# Shaping an antibody against chloroplast RSH1

A proline, set in a loop between a serine and a leucine, is the landmark of our site on the putative GTP diphosphokinase RSH1, a chloroplast protein from Pentapetalae. The binder is an antibody Fv, with heavy and light variable domains. Every structure and binding outcome here is computed rather than measured.

Target: MSSREFVDTITRDLLGSRVFVFTPGGEIKHLPKGATVIDYAYMIHTEIGNKMVAAKVNGNLVSPLHVLANAEVVEIITYNIVY

Starting design: VH: EVQLVESGGGLIQPGGSLRLSCAASGLNFEKNTYSWVRQAPGKGLEWVSVIFFLGNTGYADSVKGRFTISRDNSKNTLYLQMNSLRAEDTAVYYCARLNEYEQSWGQGTLVTVSS VL: DIQMTQSPSSLSASVGDRVTITCQASQDISKLLNWYQQKPGKAPKLLIYDASKLRTGVPSRFSGSGSGTDFTFTISSLQPEDIATYYCQQTIGLPGTFGQGTRLEIK

Structure prediction before any mutation:
């Protein structure tokens, strides 16, 4: 992906019907606007969604009902693994 | 203005089934997460079920296996199918959008489970 | 499930009084706690989220504090329209469990 394509994609997400978030490792993930941290966990994998015990957004614990906003850093915590 | 309106409550015998509906307006129905919350007469609030924006669901242990939350985005309507009803399911049932910052609640519909 | 215990179960106070209601969680819930007001025959109304954040349009006489397991809800100067039952709710878990409620009356 070119730098131009990357910038165009992020710009479209900021102006459109989607939201983008970061993994703790810096990977970018895209979701439809309105998605919660639970929706995000299940989008990663059904097993991650089923095993989720907590979520952190920008280092702070949040409700499972937390609606994601652009540029948030999202950690999904299962019993033995952080995603 | 967001409106949530419940219907389908009534008197039912133990072991019976009932489907509650919640008609929504004033919002983008399909891009929201919805819950059912109930309140037995003279008692406190009890969360019952949730359906998330992308379709996953959750249930309180007291109703798991007996109740099913669903929705029809084409009708802007949330449902709660209640099977194997028990006397302890008697309550006012509210549909709600339970955002951290902003919430919308219906007026409630009464379900009475009695012989 | 996380248990939420409110104190007191009921109280009477005079207009102008400072009213304090407490809520205790059975485990650490960070700041993930809501406070609701419910008037007879009406749906609950969210007043405070994340323990201390006042919802837009809620009068400033309402406040909340706390973190971890112990939380406090305060009305700085009680008004006649504040007659209601008040509930706390933890929001860290699914289900988000409620306290048993505190019924507030005017003397």
């Amino acid at each position: 992906m070119s730098s131009r394509e990357f910038v165009d994609t992020i710009t479209r997400d900021l102006l459109g019907s989607r939201v983008f978030v970061f993994t703790p490792g810096g990977e970018i993930k895209h979701l439809p606007k309105g998605a919660t941290v639970i929706d995000y966990a299940y989008m990663i994998h059904t097993e991650i969604g089923n095993k989720m015990v907590a979520a952190k957004v920008n280092g702070n614990l949040v409700s499972p009902l937390h609606v994601l906003a652009n540029a948030e850093v999202v950690e999904i915590i299962t019993y033995n693994i952080v995603y | 203005e967001v409106q949530l309106v419940e219907s389908g409550g009534g008197l039912i015998q133990p072991g019976g089934s009932l489907r509650l509906s919640c008609a929504a307006s004033g919002l983008n129905f399909e891009k929201n997460t919805y819950s059912w919350v109930r309140q037995a007469p003279g008692k406190g609030l009890e969360w019952v079920s949730v359906i998330f924006f992308l379709g996953n669901t959750g249930y309180a242990d007291s109703v798991k296996g007996r109740f099913t939350i669903s929705r029809d985005n084409s009708k802007n309507t949330l449902y709660l199918q209640m099977n194997s009803l028990r006397a302890e399911d008697t309550a006012v049932y509210y549909c709600a959008r339970l955002n951290e910052y902003e919430q919308s609640w219906g007026q409630g519909t009464l379900v009475t489970v009695s012989s | 499930d996380i248990q939420m215990t409110q104190s007191p179960s009921s109280l009477s106070a005079s207009v102008g009084d400072r009213v304090t209601i407490t809520c205790q969680a059975s485990q650490d819930i960070s700041k993930l706690l809501n406070w609701y007001q419910q008037k007879p025959g009406k749906a609950p109304k969210l007043l405070i989220y994340d323990a201390s954040k006042l919802r837009t349009g809620v009068p400033s006489r309402f406040s909340g504090s706390g973190s971890g397991t112990d939380f406090t809800f305060t009305i700085s100067s009680l008004q006649p329209e504040d007659i209601a039952t008040y509930y706390c709710q933890q929001t860290i878990g699914l289900p988000g469990t409620f306290g048993q409620g505190t019924r507030l009356e005017i003397k």

Numbering is sequential along each chain, not by an antibody scheme. The starting design is our first running best.

## Heavy phenylalanine 52 to tyrosine, light isoleucine 92 to leucine

Q: What follows from adding a hydroxyl in CDR-H2 and moving a side-chain branch in CDR-L3?

A: Predicted binding is essentially unchanged, so neither substitution is kept. Heavy Phe52 rests against target Thr36, Ile38 and Leu65; tyrosine trades Thr36 for Tyr42. Light Ile92 grazes target Leu61 and Pro64, whereas leucine meets Ala54. Heavy Leu54 and light Leu94 also gain contacts, without net benefit.

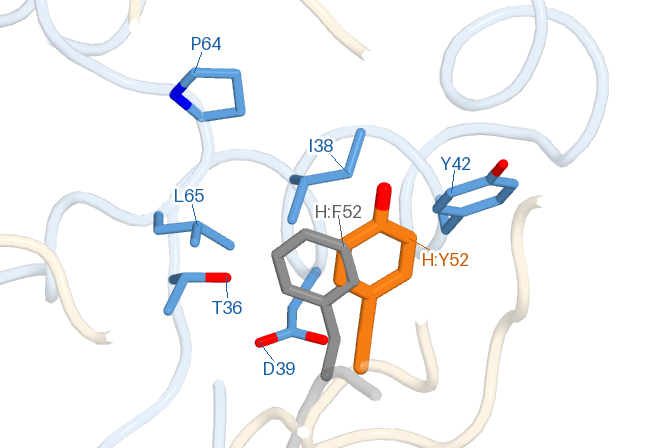
Heavy phenylalanine 52 (gray) to tyrosine (orange), with target residues including Thr36, Ile38, Tyr42 and Leu65 in blue. Each close-up shows one of several predicted models, with close polar atoms joined by dashes; a bond that most other predictions lack is treated as absent in the text.

## Heavy tyrosine 101 to tryptophan, light leucine 32 to histidine

Q: How does a larger ring in CDR-H3 fare alongside a polar ring in CDR-L1?

A: Predicted binding is far weaker, and the mutant cannot be placed reliably. Heavy Tyr101 has no consistent target partner, while light Leu32 lies against target Leu61 and Val62. Histidine may suit that greasy strand poorly, though either substitution could be responsible.

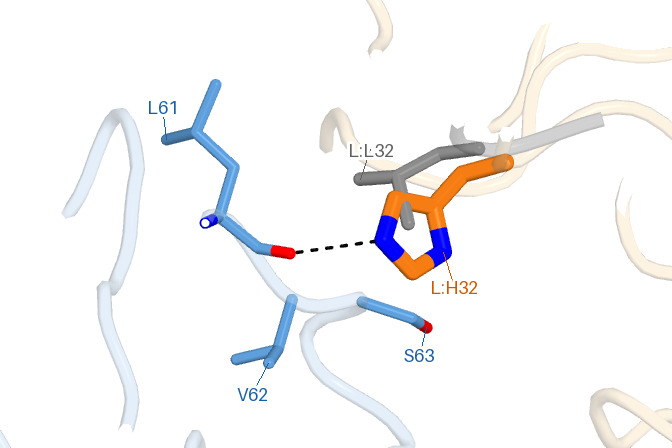
Light leucine 32 to histidine, beside target Leu61, Val62 and Ser63.

## Heavy asparagine 56 to aspartate, light glycine 93 to aspartate

Q: What if CDR-H2 and CDR-L3 each take a negative charge?

A: Predicted binding is greatly reduced, with no trustworthy pose. In the running best, heavy Asn56 leans on target Tyr42 and light Gly93 skims target Pro64. Neither partner offers a positive charge, so the carboxylates may lose water without compensation.

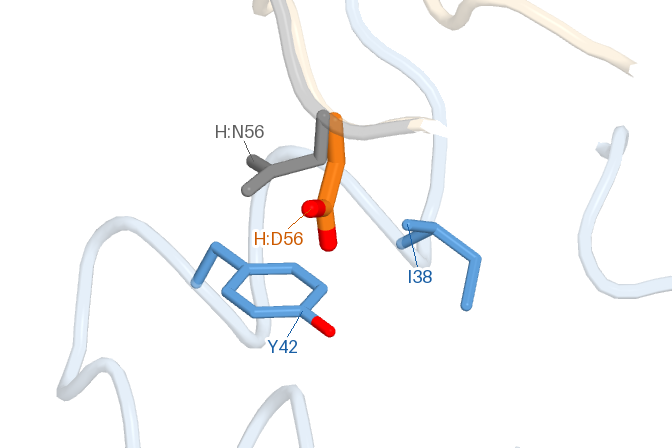
Heavy asparagine 56 to aspartate, overlaid on the earlier pose near target Ile38 and Tyr42.

## Heavy leucine 54 to tyrosine, light isoleucine 92 to leucine

Q: Suppose the CDR-L3 leucine comes with an extra aromatic ring in CDR-H2?

A: This mutant has weaker predicted binding. Heavy Tyr54 keeps leucine's packing and backbone hydrogen bond with target Asp39, and light Leu92 loses only a faint touch on target Leu61. These contacts do not explain the decline.

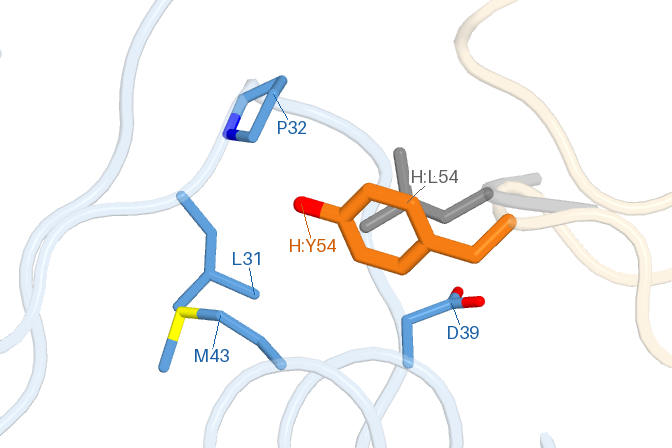
Heavy leucine 54 to tyrosine, with target Leu31, Pro32, Asp39 and Met43.

## Heavy asparagine 56 to isoleucine, light isoleucine 92 to tyrosine

Q: What about a greasier CDR-H2 and a bulkier CDR-L3?

A: Predicted binding is much weaker, and the mutant's placement is uncertain. Isoleucine removes the amide beside target Tyr42, and tyrosine puts a large ring where light Ile92 only brushes target Leu61 and Pro64. Either shape might fit poorly.

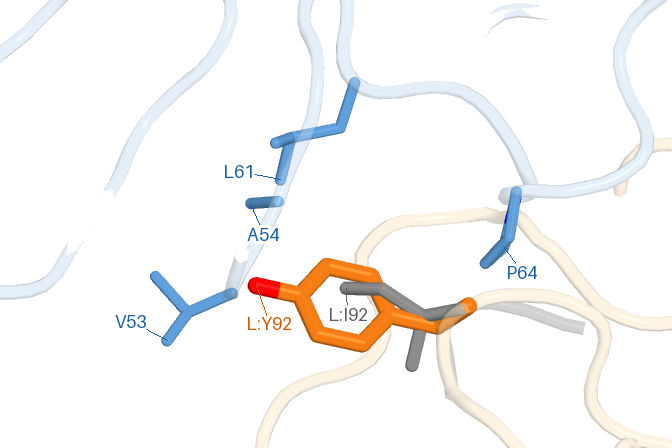
Light isoleucine 92 to tyrosine, overlaid on the earlier pose near target Ala54, Leu61 and Pro64.

## Heavy phenylalanine 53 to proline, heavy leucine 98 to phenylalanine

Q: What happens with proline in CDR-H2 and another aromatic in CDR-H3?

A: Predicted binding is sharply reduced, and no dependable pose emerges. Heavy Phe53 ordinarily covers target Pro32, Gly34 and Ala35, while heavy Leu98 just reaches target Leu65. Proline may distort its loop, or the new ring may crowd the interface.

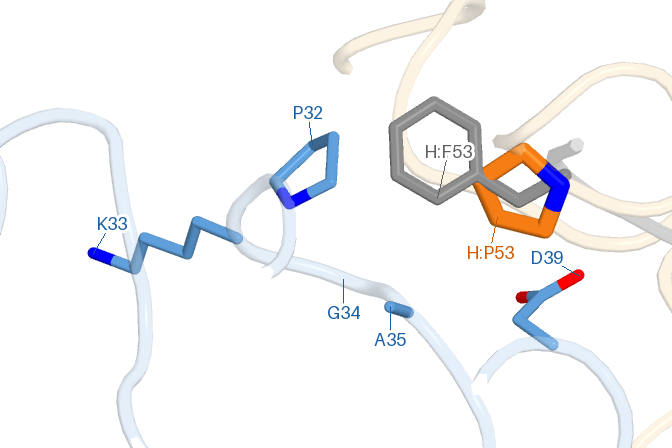
Heavy phenylalanine 53 to proline, beside target Pro32, Gly34 and Ala35.

## Light threonine 91 to asparagine, light glycine 93 to leucine

Q: How does CDR-L3 respond to two substitutions at once?

A: The pair gives far weaker predicted binding and no convincing placement. In the running best, light Thr91 makes a backbone hydrogen bond to target Ser63, and light Gly93 lies near target Pro64. The substitutions may alter the loop shape supporting that bond.

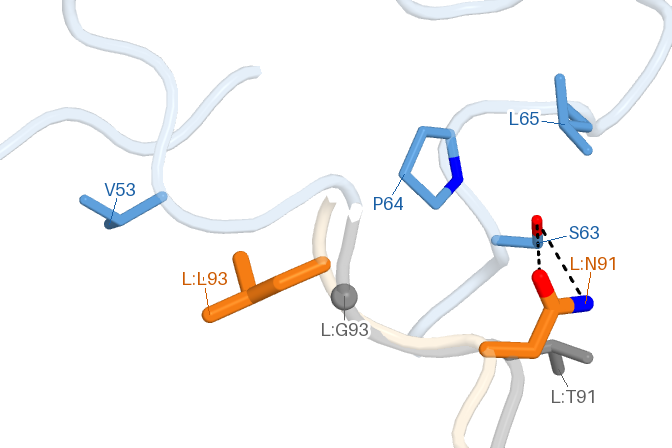
Light threonine 91 to asparagine and glycine 93 to leucine, near target Val53, Ser63 and Pro64.

## Heavy phenylalanine 53 to methionine, light glycine 93 to tryptophan

Q: What do a flexible side chain in CDR-H2 and a broad ring in CDR-L3 do together?

A: Predicted binding is stronger, and this mutant becomes the running best. Heavy Met53 covers target Pro32, Gly34 and Ala35 as phenylalanine does, while light Trp93 reaches target Val53, which glycine does not. Methionine may mould better to that turn, or the added packing may help; this pair cannot separate the two.

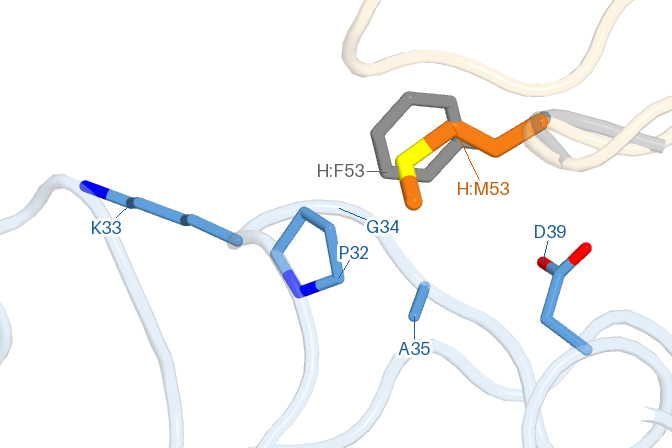
Heavy phenylalanine 53 to methionine, beside target Pro32, Gly34 and Ala35.

## Heavy phenylalanine 52 to leucine, light leucine 94 to glutamine

Q: What if CDR-H2 exchanges a ring for a branched chain and CDR-L3 takes an amide?

A: Predicted binding is greatly reduced, leaving the pose unresolved. Heavy Phe52 otherwise spans target Thr36, Ile38 and Leu65, and light Leu94 sits against target Pro64. A smaller side chain at one and a polar one at the other plausibly erode hydrophobic packing.

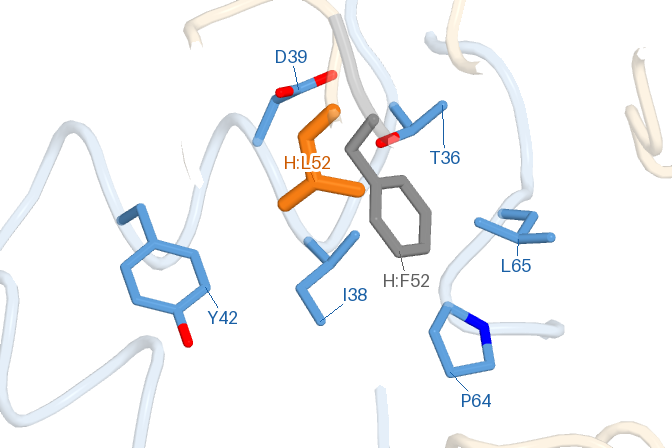
Heavy phenylalanine 52 to leucine, with target Thr36, Ile38 and Leu65.

## Heavy phenylalanine 52 to proline, light threonine 91 to valine

Q: And proline at that CDR-H2 position, with a methyl replacing a hydroxyl in CDR-L3?

A: Predicted binding is far weaker. Heavy Pro52 holds target Ile38 but loses Thr36 and Leu65, a possible cause. Light Val91 retains the backbone bond to target Ser63 and adds packing there. New contacts from heavy Met53 and Leu54, to target Lys33 and Pro32 respectively, do not compensate.

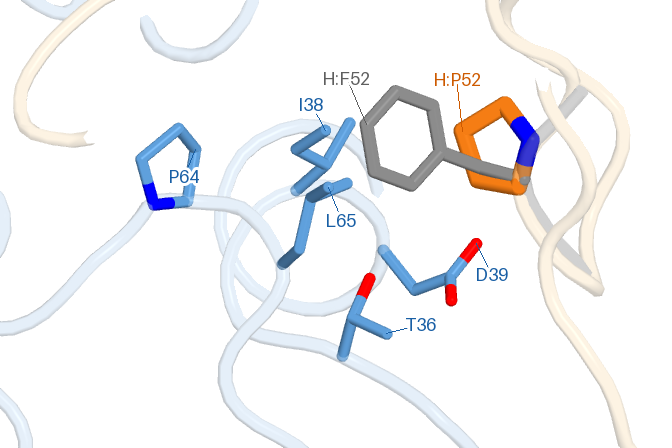
Heavy phenylalanine 52 to proline, near target Thr36, Ile38 and Leu65.

## Heavy valine 50 to leucine, heavy phenylalanine 52 to methionine

Q: How do two hydrophobic exchanges within CDR-H2 fare?

A: They leave predicted binding much reduced. Heavy Leu50, like valine, hardly reaches target Leu65. Heavy Met52 meets target Ile38 and Tyr42 but gives up Thr36 and Leu65. Despite contacts gained elsewhere, greasiness alone seems insufficient here.

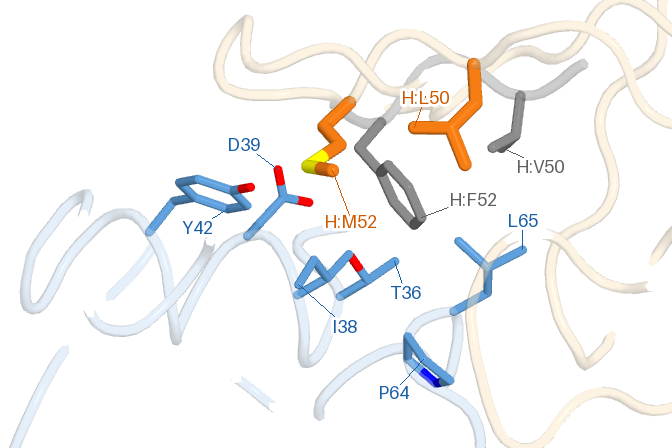
Heavy phenylalanine 52 to methionine and valine 50 to leucine, with target Ile38, Tyr42 and Leu65.

## Heavy phenylalanine 52 to tyrosine, light threonine 91 to histidine

Q: What happens when the CDR-H2 tyrosine is paired with histidine in CDR-L3?

A: Predicted binding is much weaker. Heavy Tyr52 keeps target Ile38 and Leu65 but not Thr36; light His91 preserves the backbone bond to target Ser63 and rests against it. Tyrosine is tolerated in the first mutant, so suspicion falls on histidine, but the backgrounds differ and the contacts show no clear cause.

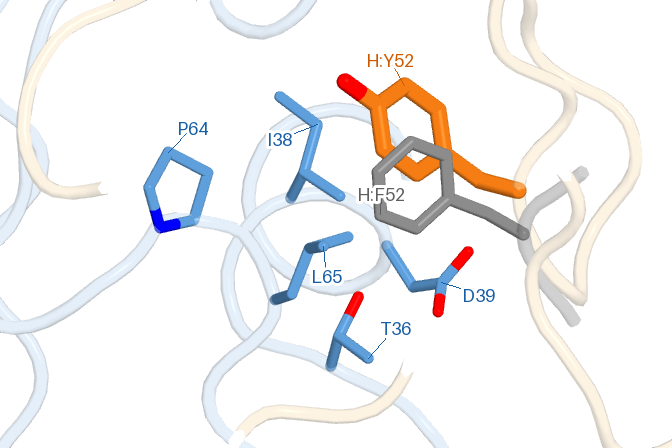
Heavy phenylalanine 52 to tyrosine, near target Thr36, Ile38 and Leu65.

## Heavy phenylalanine 52 to valine, light leucine 32 to histidine

Q: What comes of a compact valine in CDR-H2 with histidine in CDR-L1?

A: Predicted binding is sharply reduced. Heavy Val52 contacts target Ile38 and Asp39, leaving Thr36 and Leu65. Light His32 keeps leucine's partners and hydrogen-bonds to the backbone of target Leu61. Heavy Asn56 gains a bond to target Asp39, while heavy Glu100 loses its bond to target His66. The new bonds apparently cannot repay these losses.

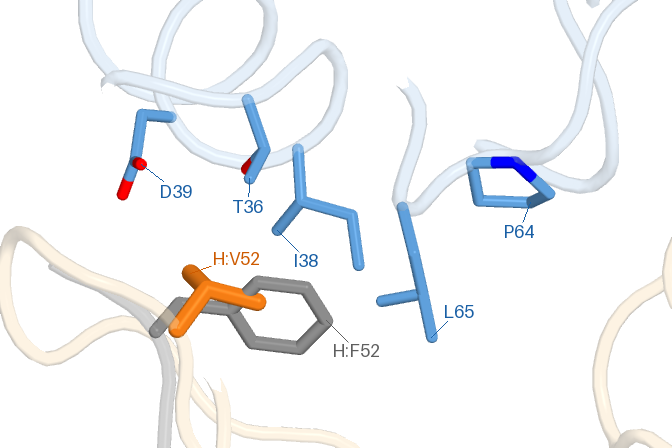
Heavy phenylalanine 52 to valine, with target Ile38, Asp39 and Leu65.

## Light serine 30 to aspartate, light tryptophan 93 to serine

Q: What if CDR-L1 takes a charge while CDR-L3 swaps its large ring for a small hydroxyl?

A: Predicted binding is improved, and both substitutions enter the running best. Light Asp30 settles against target Leu61, which serine only grazes. Light Ser93 gives up target Val53 and merely brushes Pro64, so tryptophan's packing appears dispensable. Either substitution could supply the gain.

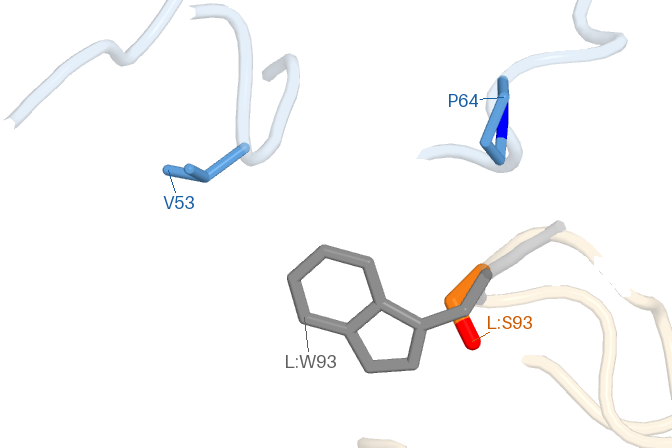
Light tryptophan 93 to serine, beside target Val53 and Pro64.

## Heavy phenylalanine 52 to leucine, light aspartate 30 to serine

Q: How does leucine in CDR-H2 fare when serine returns to CDR-L1?

A: Predicted binding is weaker. Heavy Leu52 touches target Ile38 and Tyr42 but loses Thr36 and Leu65, and light Ser30 scarcely reaches target Leu61. Both losses may matter, even though light Leu94 picks up target Leu65.

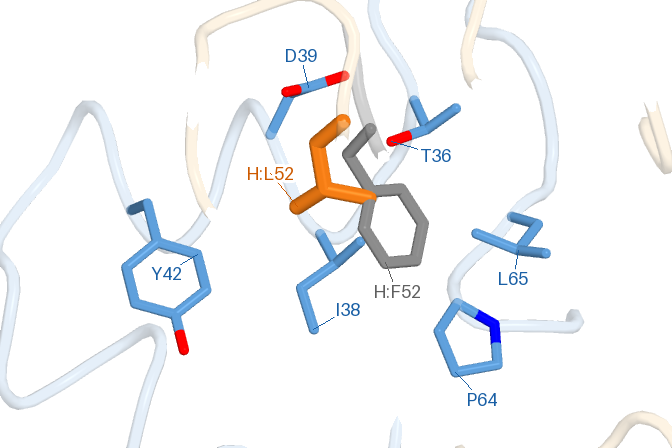
Heavy phenylalanine 52 to leucine, near target Ile38, Tyr42 and Leu65.

## What this target wants from a binder

The overall best carries heavy phenylalanine 53 to methionine, light serine 30 to aspartate and light glycine 93 to serine. Its predicted binding is far stronger than the starting design's, with moderate confidence in the modelled interface.

Final design: VH: EVQLVESGGGLIQPGGSLRLSCAASGLNFEKNTYSWVRQAPGKGLEWVSVIFMLGNTGYADSVKGRFTISRDNSKNTLYLQMNSLRAEDTAVYYCARLNEYEQSWGQGTLVTVSS VL: DIQMTQSPSSLSASVGDRVTITCQASQDIDKLLNWYQQKPGKAPKLLIYDASKLRTGVPSRFSGSGSGTDFTFTISSLQPEDIATYYCQQTISLPGTFGQGTRLEIK

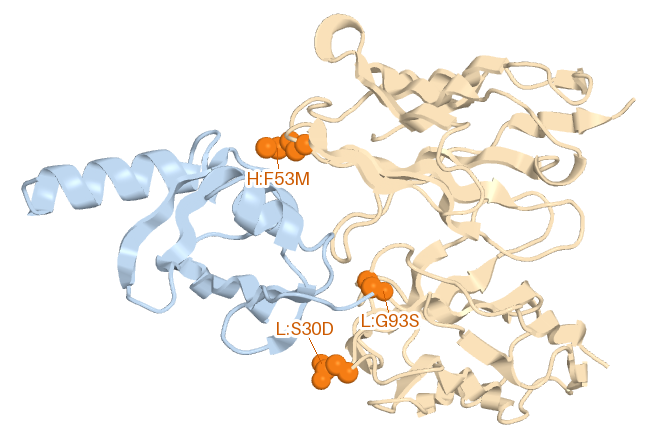
The final complex, with the target pale blue, the binder pale orange and side chains differing from the start as orange spheres.

On the heavy chain, the predictions favor an aromatic ring at position 52, with phenylalanine bridging target Thr36, Ile38 and Leu65, and flexible Met53 over target Pro32, Gly34 and Ala35. They also favor retaining heavy Leu54 with its backbone bond to target Asp39, neutral heavy Asn56 against target Tyr42, and heavy Glu100 bonded to target His66.

On the light chain, they favor hydrophobic Leu32 against target Leu61 and Val62, light Leu94 against target Pro64, and light Thr91 with its backbone bond to target Ser63. Light Asp30 beside target Leu61 is favored together with a small light Ser93.

Because substitutions come in pairs, individual preferences remain inferences. With that caution, the predictions favor avoiding nonaromatic residues at heavy 52, proline at heavy 52 or 53, and polar replacements for light Leu32 or Leu94. Extra contacts nearby seem a poor exchange for the ring that links the target's helix to its loop.